Biochemist: A glutamate projects from a helix of our target, a bacterial DUF3783 domain-containing protein, into a cluster of side chains on a nanobody binder.

The target sequence is: MRSGIILMYNCSGPEFSKLRQIFAMLRMRMRPVSPEQYHVSLEKLAQGKGEDAPAPESVPEAIPEAMLVFCGLNQALLHQVLEVIRLAKLPPIPLKAVLTETNREWDTLQLREELLKEQAAIWEQQEKKDD

The starting binder is: DVQLVESGGGLVQPGGSLRLSCAASGFTFDDYLMGWFRQAPGKEREFIGAISWISLSIFYAVSEWGRFTISRDNSKNTLYLQMNSLRPEDTAVYYCAAIDRPNLGTRSYFEYWGQGTLVTVSS

Modelled complex:
């Protein structure tokens, strides 16, 4: 059974070595994404075509958060992976997403912006409770 | 038309469990942030939690940690709320709600609401 693809951001330090071991053990294809590739669509990054794209005119700043994008996993495997990550006591990975029909044409910065908007909307719900 | 229909409410004894369902039609889950709310008699509507398909994040109100679990089944266009260790204070009408992704970032929150399902916890 094919395990799927993981786009990985800011997960290169030694503190994340266990994360990479987990993905290897689960036979997942790991694809690190660097700022030079942030303009490439998520779909093309998942296909391994990130290095085939023309270089950007200028390289953006790296996003500050660790981020994972899960591509092509069935629901059972996805839940298993998330649970194993939770139990591994890794440094925080504040952004996690799934490649979908809605976001496949987005680039990295667009995805990050949408995830932050979701977090802000939820924070507002919790803040209303505190008023 | 977007429609949200809750089901699964009823009478349950303290300490019991209940699973609520929210059947959604008229949209694709990927395009929405969805959540659960409740309103007890004489109280303001209370946020329980939300789930995002894109972010894989499940957000819970702090007070509901550990007893309630939100999940979804995209193949059935259904959102779930599993409630365990129920207490009389959980008696309320439970609502599911959704907001269109392009409308995230406004102070208007959830746009679409179901009619609610009553949960009564009584000894």
């Amino acid at each position: 059974m094919r395990s799927g693809i993981i786009l990985m951001y800011n997960c290169s330090g030694p503190e994340f070595s266990k994360l990479r071991q987990i993905f290897a053990m689960l036979r997942m294809r790991m694809r690190p994404v660097s700022p030079e590739q942030y303009h490439v669509s998520l779909e093309k990054l998942a296909q391994g075509k990130g290095e085939d794209a023309p270089a950007p005119e200028s390289v953006p700043e790296a996003i500050p958060e660790a981020m994972l994008v899960f591509c092509g996993l069935n629901q059972a495997l996805l839940h298993q992976v998330l649970e194993v990550i939770r139990l591994a006591k890794l440094p925080p990975i504040p952004l996690k997403a799934v490649l979908t029909e809605t976001n496949r044409e987005w680039d990295t910065l667009q995805l990050r912006e949408e995830l932050l908007k979701e977090q802000a909307a939820i924070w507002e719900q919790q803040e209303k409770k505190d008023d | 038309d977007v429609q949200l229909v809750e089901s699964g409410g009823g009478l349950v004894q303290p300490g019991g469990s209940l699973r609520l369902s929210c059947a959604a039609s008229g949209f694709t889950f990927d395009d929405y942030l969805m959540g659960w709310f409740r309103q007890a008699p004489g109280k303001e509507r209370e946020f329980i939690g939300a789930i995002s398909w894109i972010s894989l994040s499940i957000f819970y109100a702090v007070s509901e940690w550990g007893r309630f679990t939100i999940s979804r089944d995209n193949s059935k266009n259904t959102l779930y709320l599993q409630m365990n260790s129920l207490r009389p204070e959980d008696t309320a009408v439970y609502y599911c709600a959704a907001i269109d992704r392009p409308n995230l970032g406004t102070r208007s929150y959830f746009e679409y609401w179901g009619q609610g399902t009553l949960v009564t916890v009584s000894s």

How do they meet?

Structural biologist: That glutamate is Glu118. It hydrogen bonds with binder Ser52 and Ser55 in CDR2 and forms a salt bridge with Arg101 in CDR3. Elsewhere, hydrophobic binder side chains cover target Ile122 and Gln125. Every structure and change in binding here is a prediction, not a measurement. Numbering runs sequentially along each chain, without an antibody scheme, and each trial modifies the best design so far, the template.

Biochemist: What impact does changing binder phenylalanine 110 to asparagine have?

Structural biologist: Predicted binding strength decreases. The CDR3 ring rests against target Gln125, and the small, polar asparagine probably cannot cover that surface, though the variant has no reliable pose to inspect.

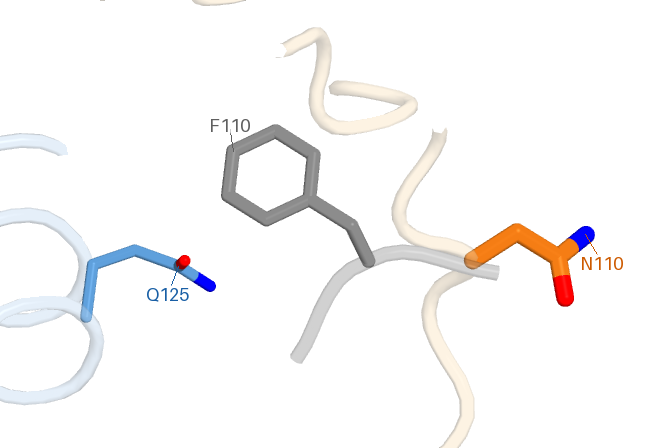
Phenylalanine 110 to asparagine beside target Gln125, with the old side chain gray, the new one orange and the target blue. Here and below, any dashes link polar atoms that lie close in one sampled model; the text follows the consensus of the predictions, so the two can differ.

Biochemist: Before I order tyrosine 109 to arginine, does it hurt binding?

Structural biologist: No, it is predicted to help, and it joins the template. This CDR3 tyrosine only grazes target Gln125, and arginine finds no lasting partner. The benefit may be indirect, since binder Arg101 now meets target Trp106 and binder Ser108 meets target Ala121.

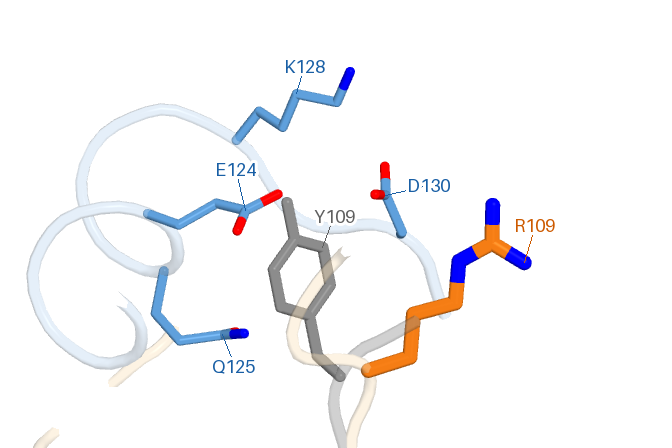
Tyrosine 109 to arginine, with target Glu124, Gln125, Lys128 and Asp130.

Biochemist: Does leucine 56 to methionine weaken the interaction?

Structural biologist: Yes, the modelled interaction weakens. Both CDR2 side chains lie against the same largely hydrophobic patch, including target Phe70, Leu78, Leu82 and Val98, so the contacts don't explain the loss.

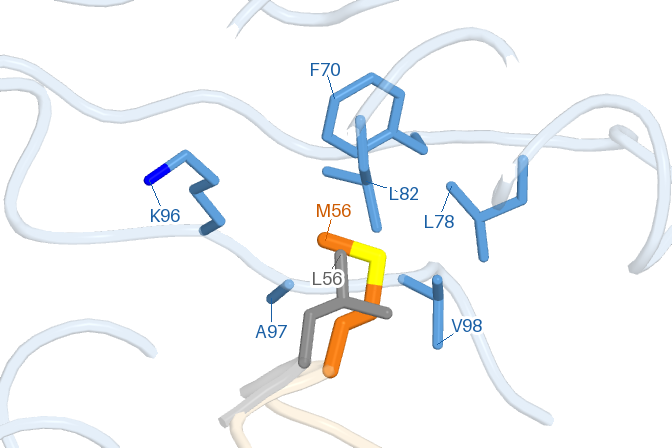
Leucine 56 to methionine, with target Phe70, Leu78, Leu82 and Val98.

Biochemist: Does serine 52 to tyrosine sacrifice binding strength?

Structural biologist: Yes, a great deal of predicted strength is lost. Serine hydrogen bonds to target Glu118, whereas the tyrosine variant cannot be placed with confidence. I suspect the ring is too bulky for this spot.

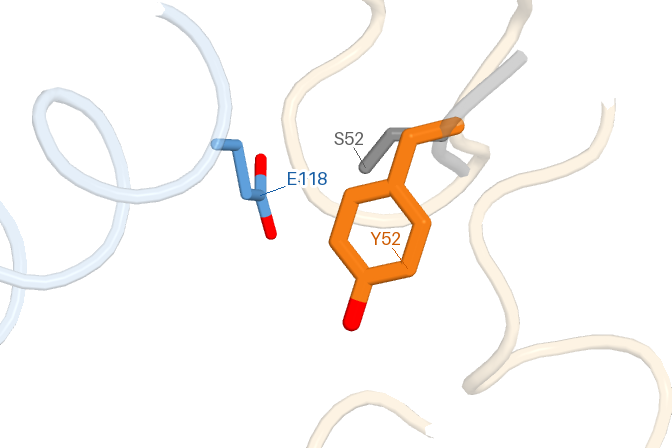
Serine 52 to tyrosine, with target Glu118.

Biochemist: What would you expect from serine 55 to glycine?

Structural biologist: Expect much weaker binding. Glycine has no hydroxyl to offer target Glu118, and no dependable pose emerges. This serine may help anchor CDR2.

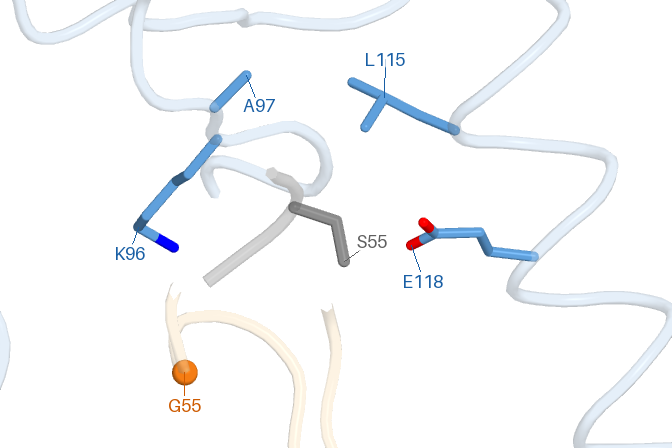
Serine 55 to glycine, laid onto the template's pose, with target Lys96, Ala97, Leu115 and Glu118.

Biochemist: Is leucine 56 to glycine likely to be harmful?

Structural biologist: No, it is predicted to be beneficial, and the template takes it. Leucine's hydrophobic packing goes, but the binder shifts and the glycine backbone hydrogen bonds to that of Val98, on a target strand. Binder Ile54 gains a backbone hydrogen bond to target Thr100, and binder Leu33 and Phe37 settle against target Glu118 and Gln125, while losses include binder Asp31's bond to target Thr102. Glycine's small size and flexibility plausibly let the loop lie along the strand.

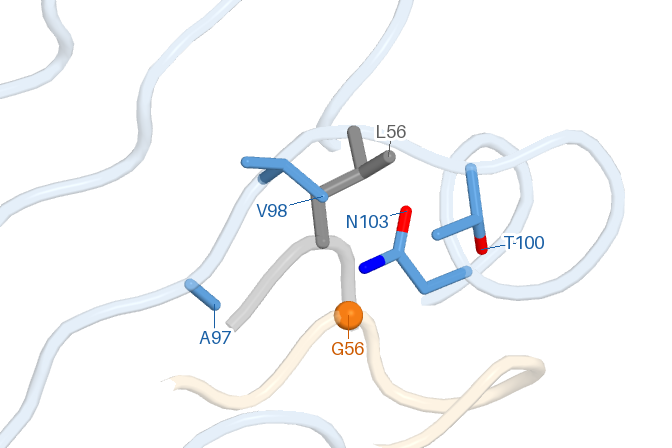
Leucine 56 to glycine, with the old binder laid onto the new pose beside target Ala97, Val98, Thr100 and Asn103.

Biochemist: How does isoleucine 54 to leucine affect binding?

Structural biologist: Computed binding strength falls sharply. This CDR2 position keeps its backbone bond to target Thr100 and its contact with Thr102, but no longer reaches target Trp106. The side chains are isomers, so the position of the branch seems to matter.

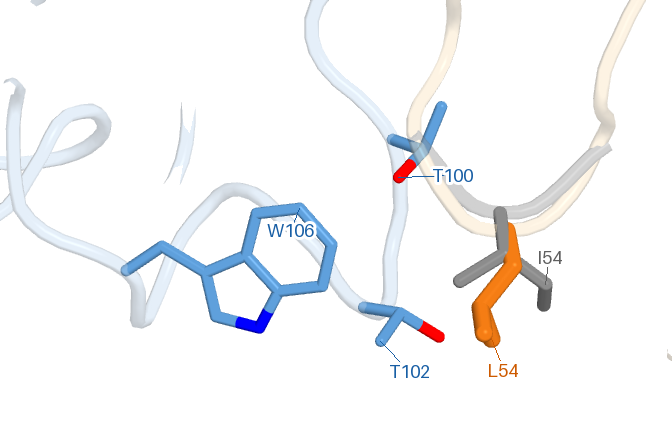
Isoleucine 54 to leucine, with target Thr100, Thr102 and Trp106.

Biochemist: Suppose I order serine 55 to tyrosine together with serine 108 to histidine. Does that hurt?

Structural biologist: Yes, predicted binding suffers badly. In the template, binder Ser55 hydrogen bonds to target Glu118, touches Trp106 and makes a backbone bond with Asn103. Tyrosine merely brushes target Leu115 and Glu118. In CDR3, histidine turns glancing contacts into packing against target Ala121 and hydrogen bonds with Glu124 and Gln125. The CDR2 losses may outweigh those gains, but this trial cannot separate the replacements.

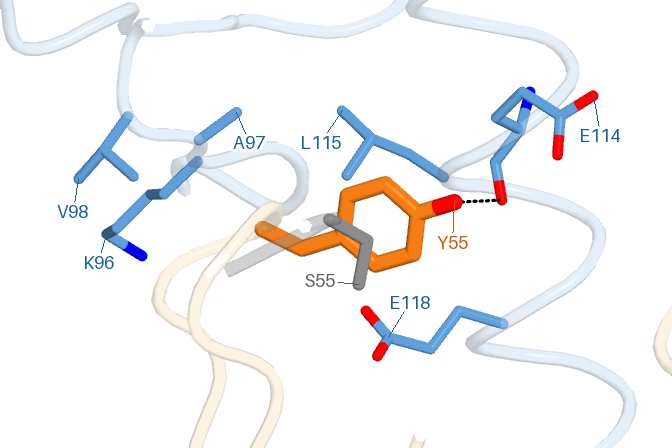
Serine 55 to tyrosine, with the old binder laid onto the new pose beside target Val98, Glu114, Leu115 and Glu118.

Biochemist: Does isoleucine 54 to threonine, with glycine 56 to asparagine, weaken the interaction?

Structural biologist: Yes, it greatly weakens the predicted interaction and leaves the pose uncertain. Threonine offers less hydrophobic surface to target Trp106, and asparagine might disturb the backbone pairing with target Val98. Either or both could be responsible.

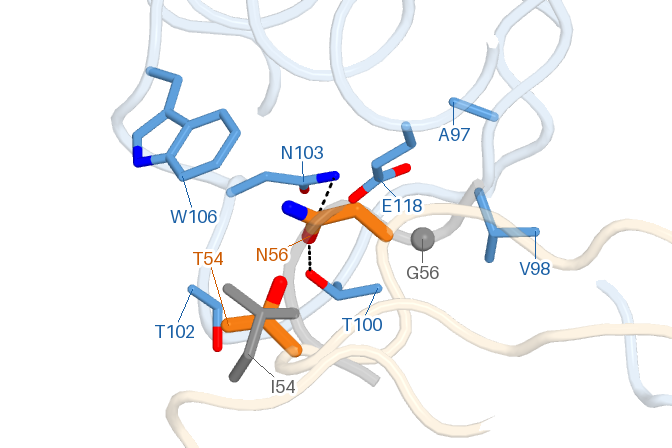
Isoleucine 54 to threonine and glycine 56 to asparagine, with target Val98, Thr100, Thr102 and Trp106.

Biochemist: Does serine 55 to methionine cost binding strength?

Structural biologist: Yes, the computed cost is large. Methionine keeps none of serine's contacts with target Asn103, Trp106 and Glu118, and binder Ile58 comes away from target Leu78 and Leu82. A long, nonpolar chain appears ill suited to this polar niche.

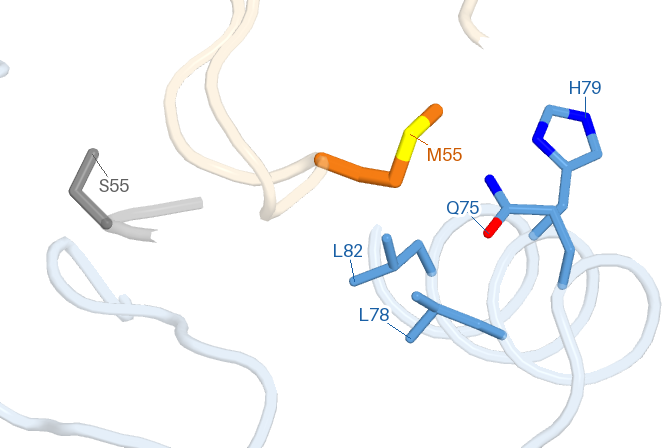
Serine 55 to methionine, with the old binder laid onto the new pose beside target Gln75, Leu78, His79 and Leu82.

Biochemist: What should I expect from serine 55 to glycine now that its neighbour is glycine too?

Structural biologist: Expect far weaker binding again. Serine's hydrogen bonds disappear, the binder shifts, and the new glycine only skims the target strand from Lys96 to Val98. Binder Ile54 also loses target Thr100 and Thr102. Being small is apparently not enough here.

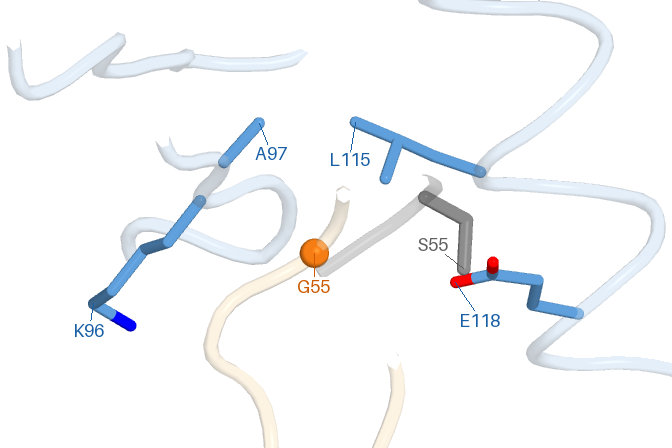
Serine 55 to glycine, with the old binder laid onto the new pose beside target Lys96, Ala97, Leu115 and Glu118.

Biochemist: Is tryptophan 53 to histidine likely to harm binding?

Structural biologist: No, the prediction is a benefit, so histidine enters the template. Either CDR2 ring makes only marginal contact with target Thr100, which leaves the gain unexplained.

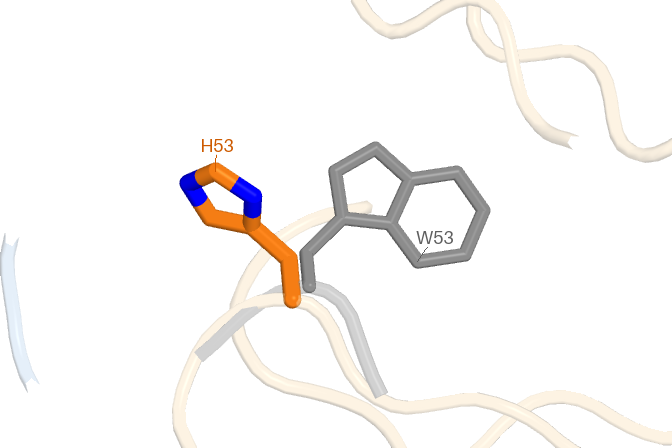
Tryptophan 53 to histidine, with no target residue close enough to draw.

Biochemist: What is the impact of proline 102 to lysine?

Structural biologist: Predicted binding strength is essentially unaffected, and the template stays as it is. That fits a CDR3 position where neither residue holds on to the target, although binder Ser55 does pick up a contact with target Glu114.

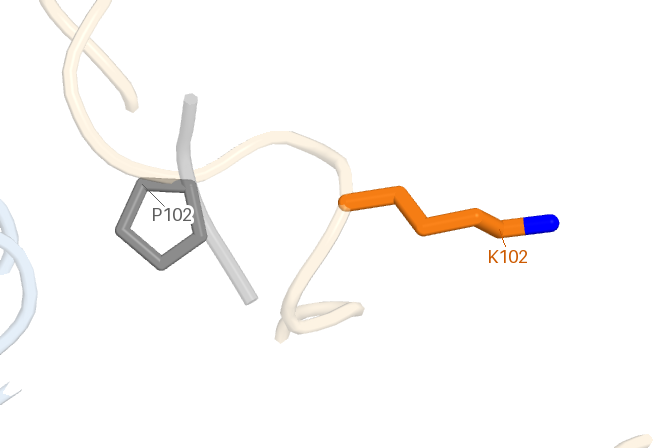
Proline 102 to lysine, with the old binder laid onto the new pose and no target residue close enough to draw.

Biochemist: Before serine 55 to aspartate goes on the order sheet, does it hurt?

Structural biologist: Yes, modelled binding suffers severely, and there is no trustworthy pose. Aspartate would put a negative charge where serine hydrogen bonds to target Glu118. With glycine and methionine also faring poorly, I infer that this position needs a small, neutral hydrogen bond donor.

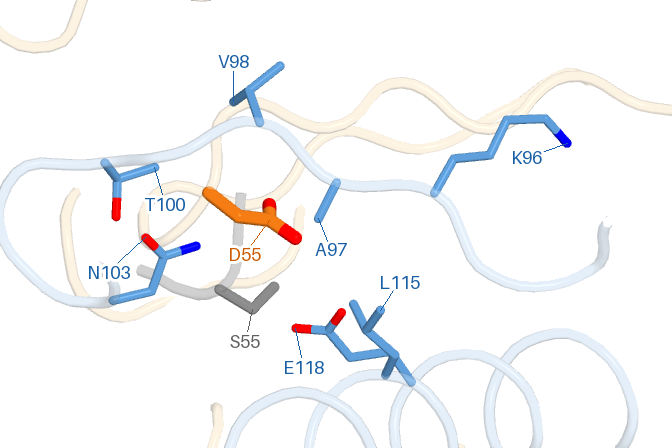
Serine 55 to aspartate, laid onto the template's pose, with target Val98, Asn103, Leu115 and Glu118.

Biochemist: Do leucine 33 to arginine and glycine 56 to alanine together weaken the interaction?

Structural biologist: Yes, the computed interaction is far weaker, with no convincing placement of the binder. Leucine in CDR1 lies against target Glu118, and arginine may fit poorly despite its complementary charge. Alanine's methyl could also hinder the backbone bond to target Val98. Neither replacement can be singled out.

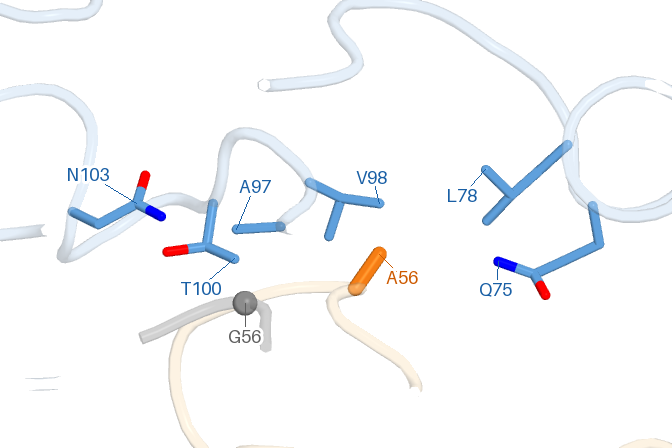
Glycine 56 to alanine, laid onto the template's pose, with target Leu78, Ala97, Val98 and Thr100.

Biochemist: Does alanine 50 to valine sacrifice strength?

Structural biologist: Yes, predicted strength drops. This CDR2 alanine hardly reaches target Ile122, and valine does pack against it, but binder Ser52 and Phe59 lose their contacts with target Glu118. The added bulk may nudge the loop out of its preferred seat.

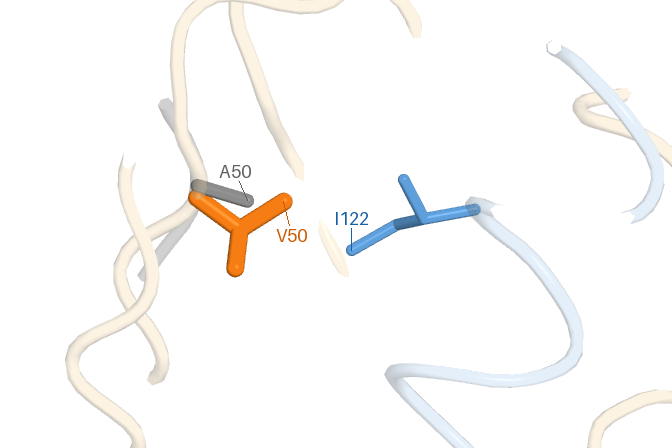
Alanine 50 to valine, with target Ile122.

Biochemist: What would you expect from serine 52 to glycine combined with proline 102 to lysine?

Structural biologist: Expect stronger binding, and both enter the template. Glycine gives up serine's hydrogen bond and only grazes target Glu118, while lysine, like proline, has no stable target contact. Since lysine alone is about neutral, glycine probably drives the gain. The contacts don't show why, but a need for room would also fit tyrosine's poor showing at binder position 52.

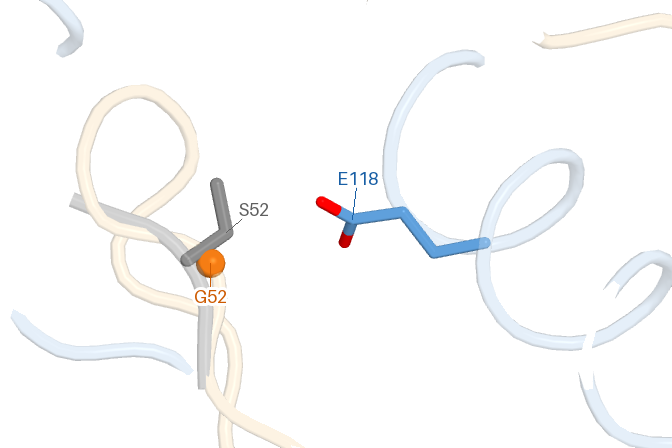
Serine 52 to glycine, with target Glu118.

Biochemist: Which design ranks highest overall?

Structural biologist: That one, which is predicted to bind far better than the start. It carries serine 52 to glycine, tryptophan 53 to histidine, leucine 56 to glycine, proline 102 to lysine and tyrosine 109 to arginine.

Its sequence is: DVQLVESGGGLVQPGGSLRLSCAASGFTFDDYLMGWFRQAPGKEREFIGAIGHISGSIFYAVSEWGRFTISRDNSKNTLYLQMNSLRPEDTAVYYCAAIDRKNLGTRSRFEYWGQGTLVTVSS

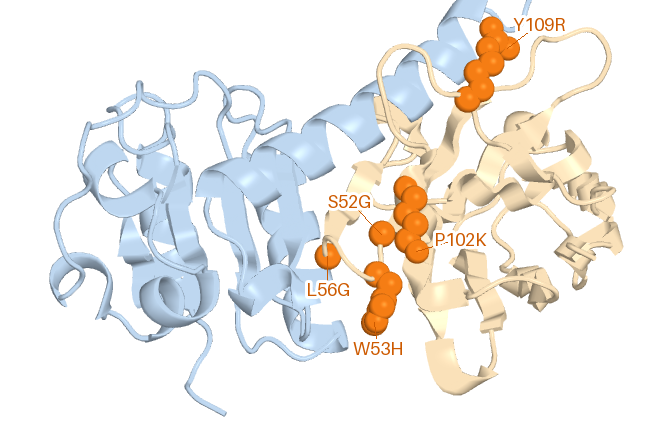
The final complex, with the target pale blue, the binder pale orange and side chains that differ from the start as orange spheres.

Biochemist: So what does this target want from a binder?

Structural biologist: The predictions favor a CDR2 that lies close along the target strand, with binder Gly56 and Ile58 pairing backbone to backbone with target Val98 and Lys96. They favor isoleucine's branched shape at binder position 54, against target Thr102 and Trp106, and serine's small hydroxyl at 55, bonded to target Glu118. Binder Ser57 also bonds to that glutamate, while binder Leu33, Phe59 and Leu104 pack around it and Arg101 forms a salt bridge with target Glu114.

Aromatic rings flank this core. Binder Phe37, Phe47, Phe110 and Trp113 cover the target helix around Ile122 and Gln125, and binder Trp65 lies against target Leu82 and Arg86, although of these only Phe110 is probed by a replacement.

On the binder, the predictions also favor histidine at 53 and arginine at 109, for less obvious reasons. They disfavor added bulk at 50 or 52, leucine at 54, methionine at 56, asparagine at 110 and, most consistently, giving up Ser55.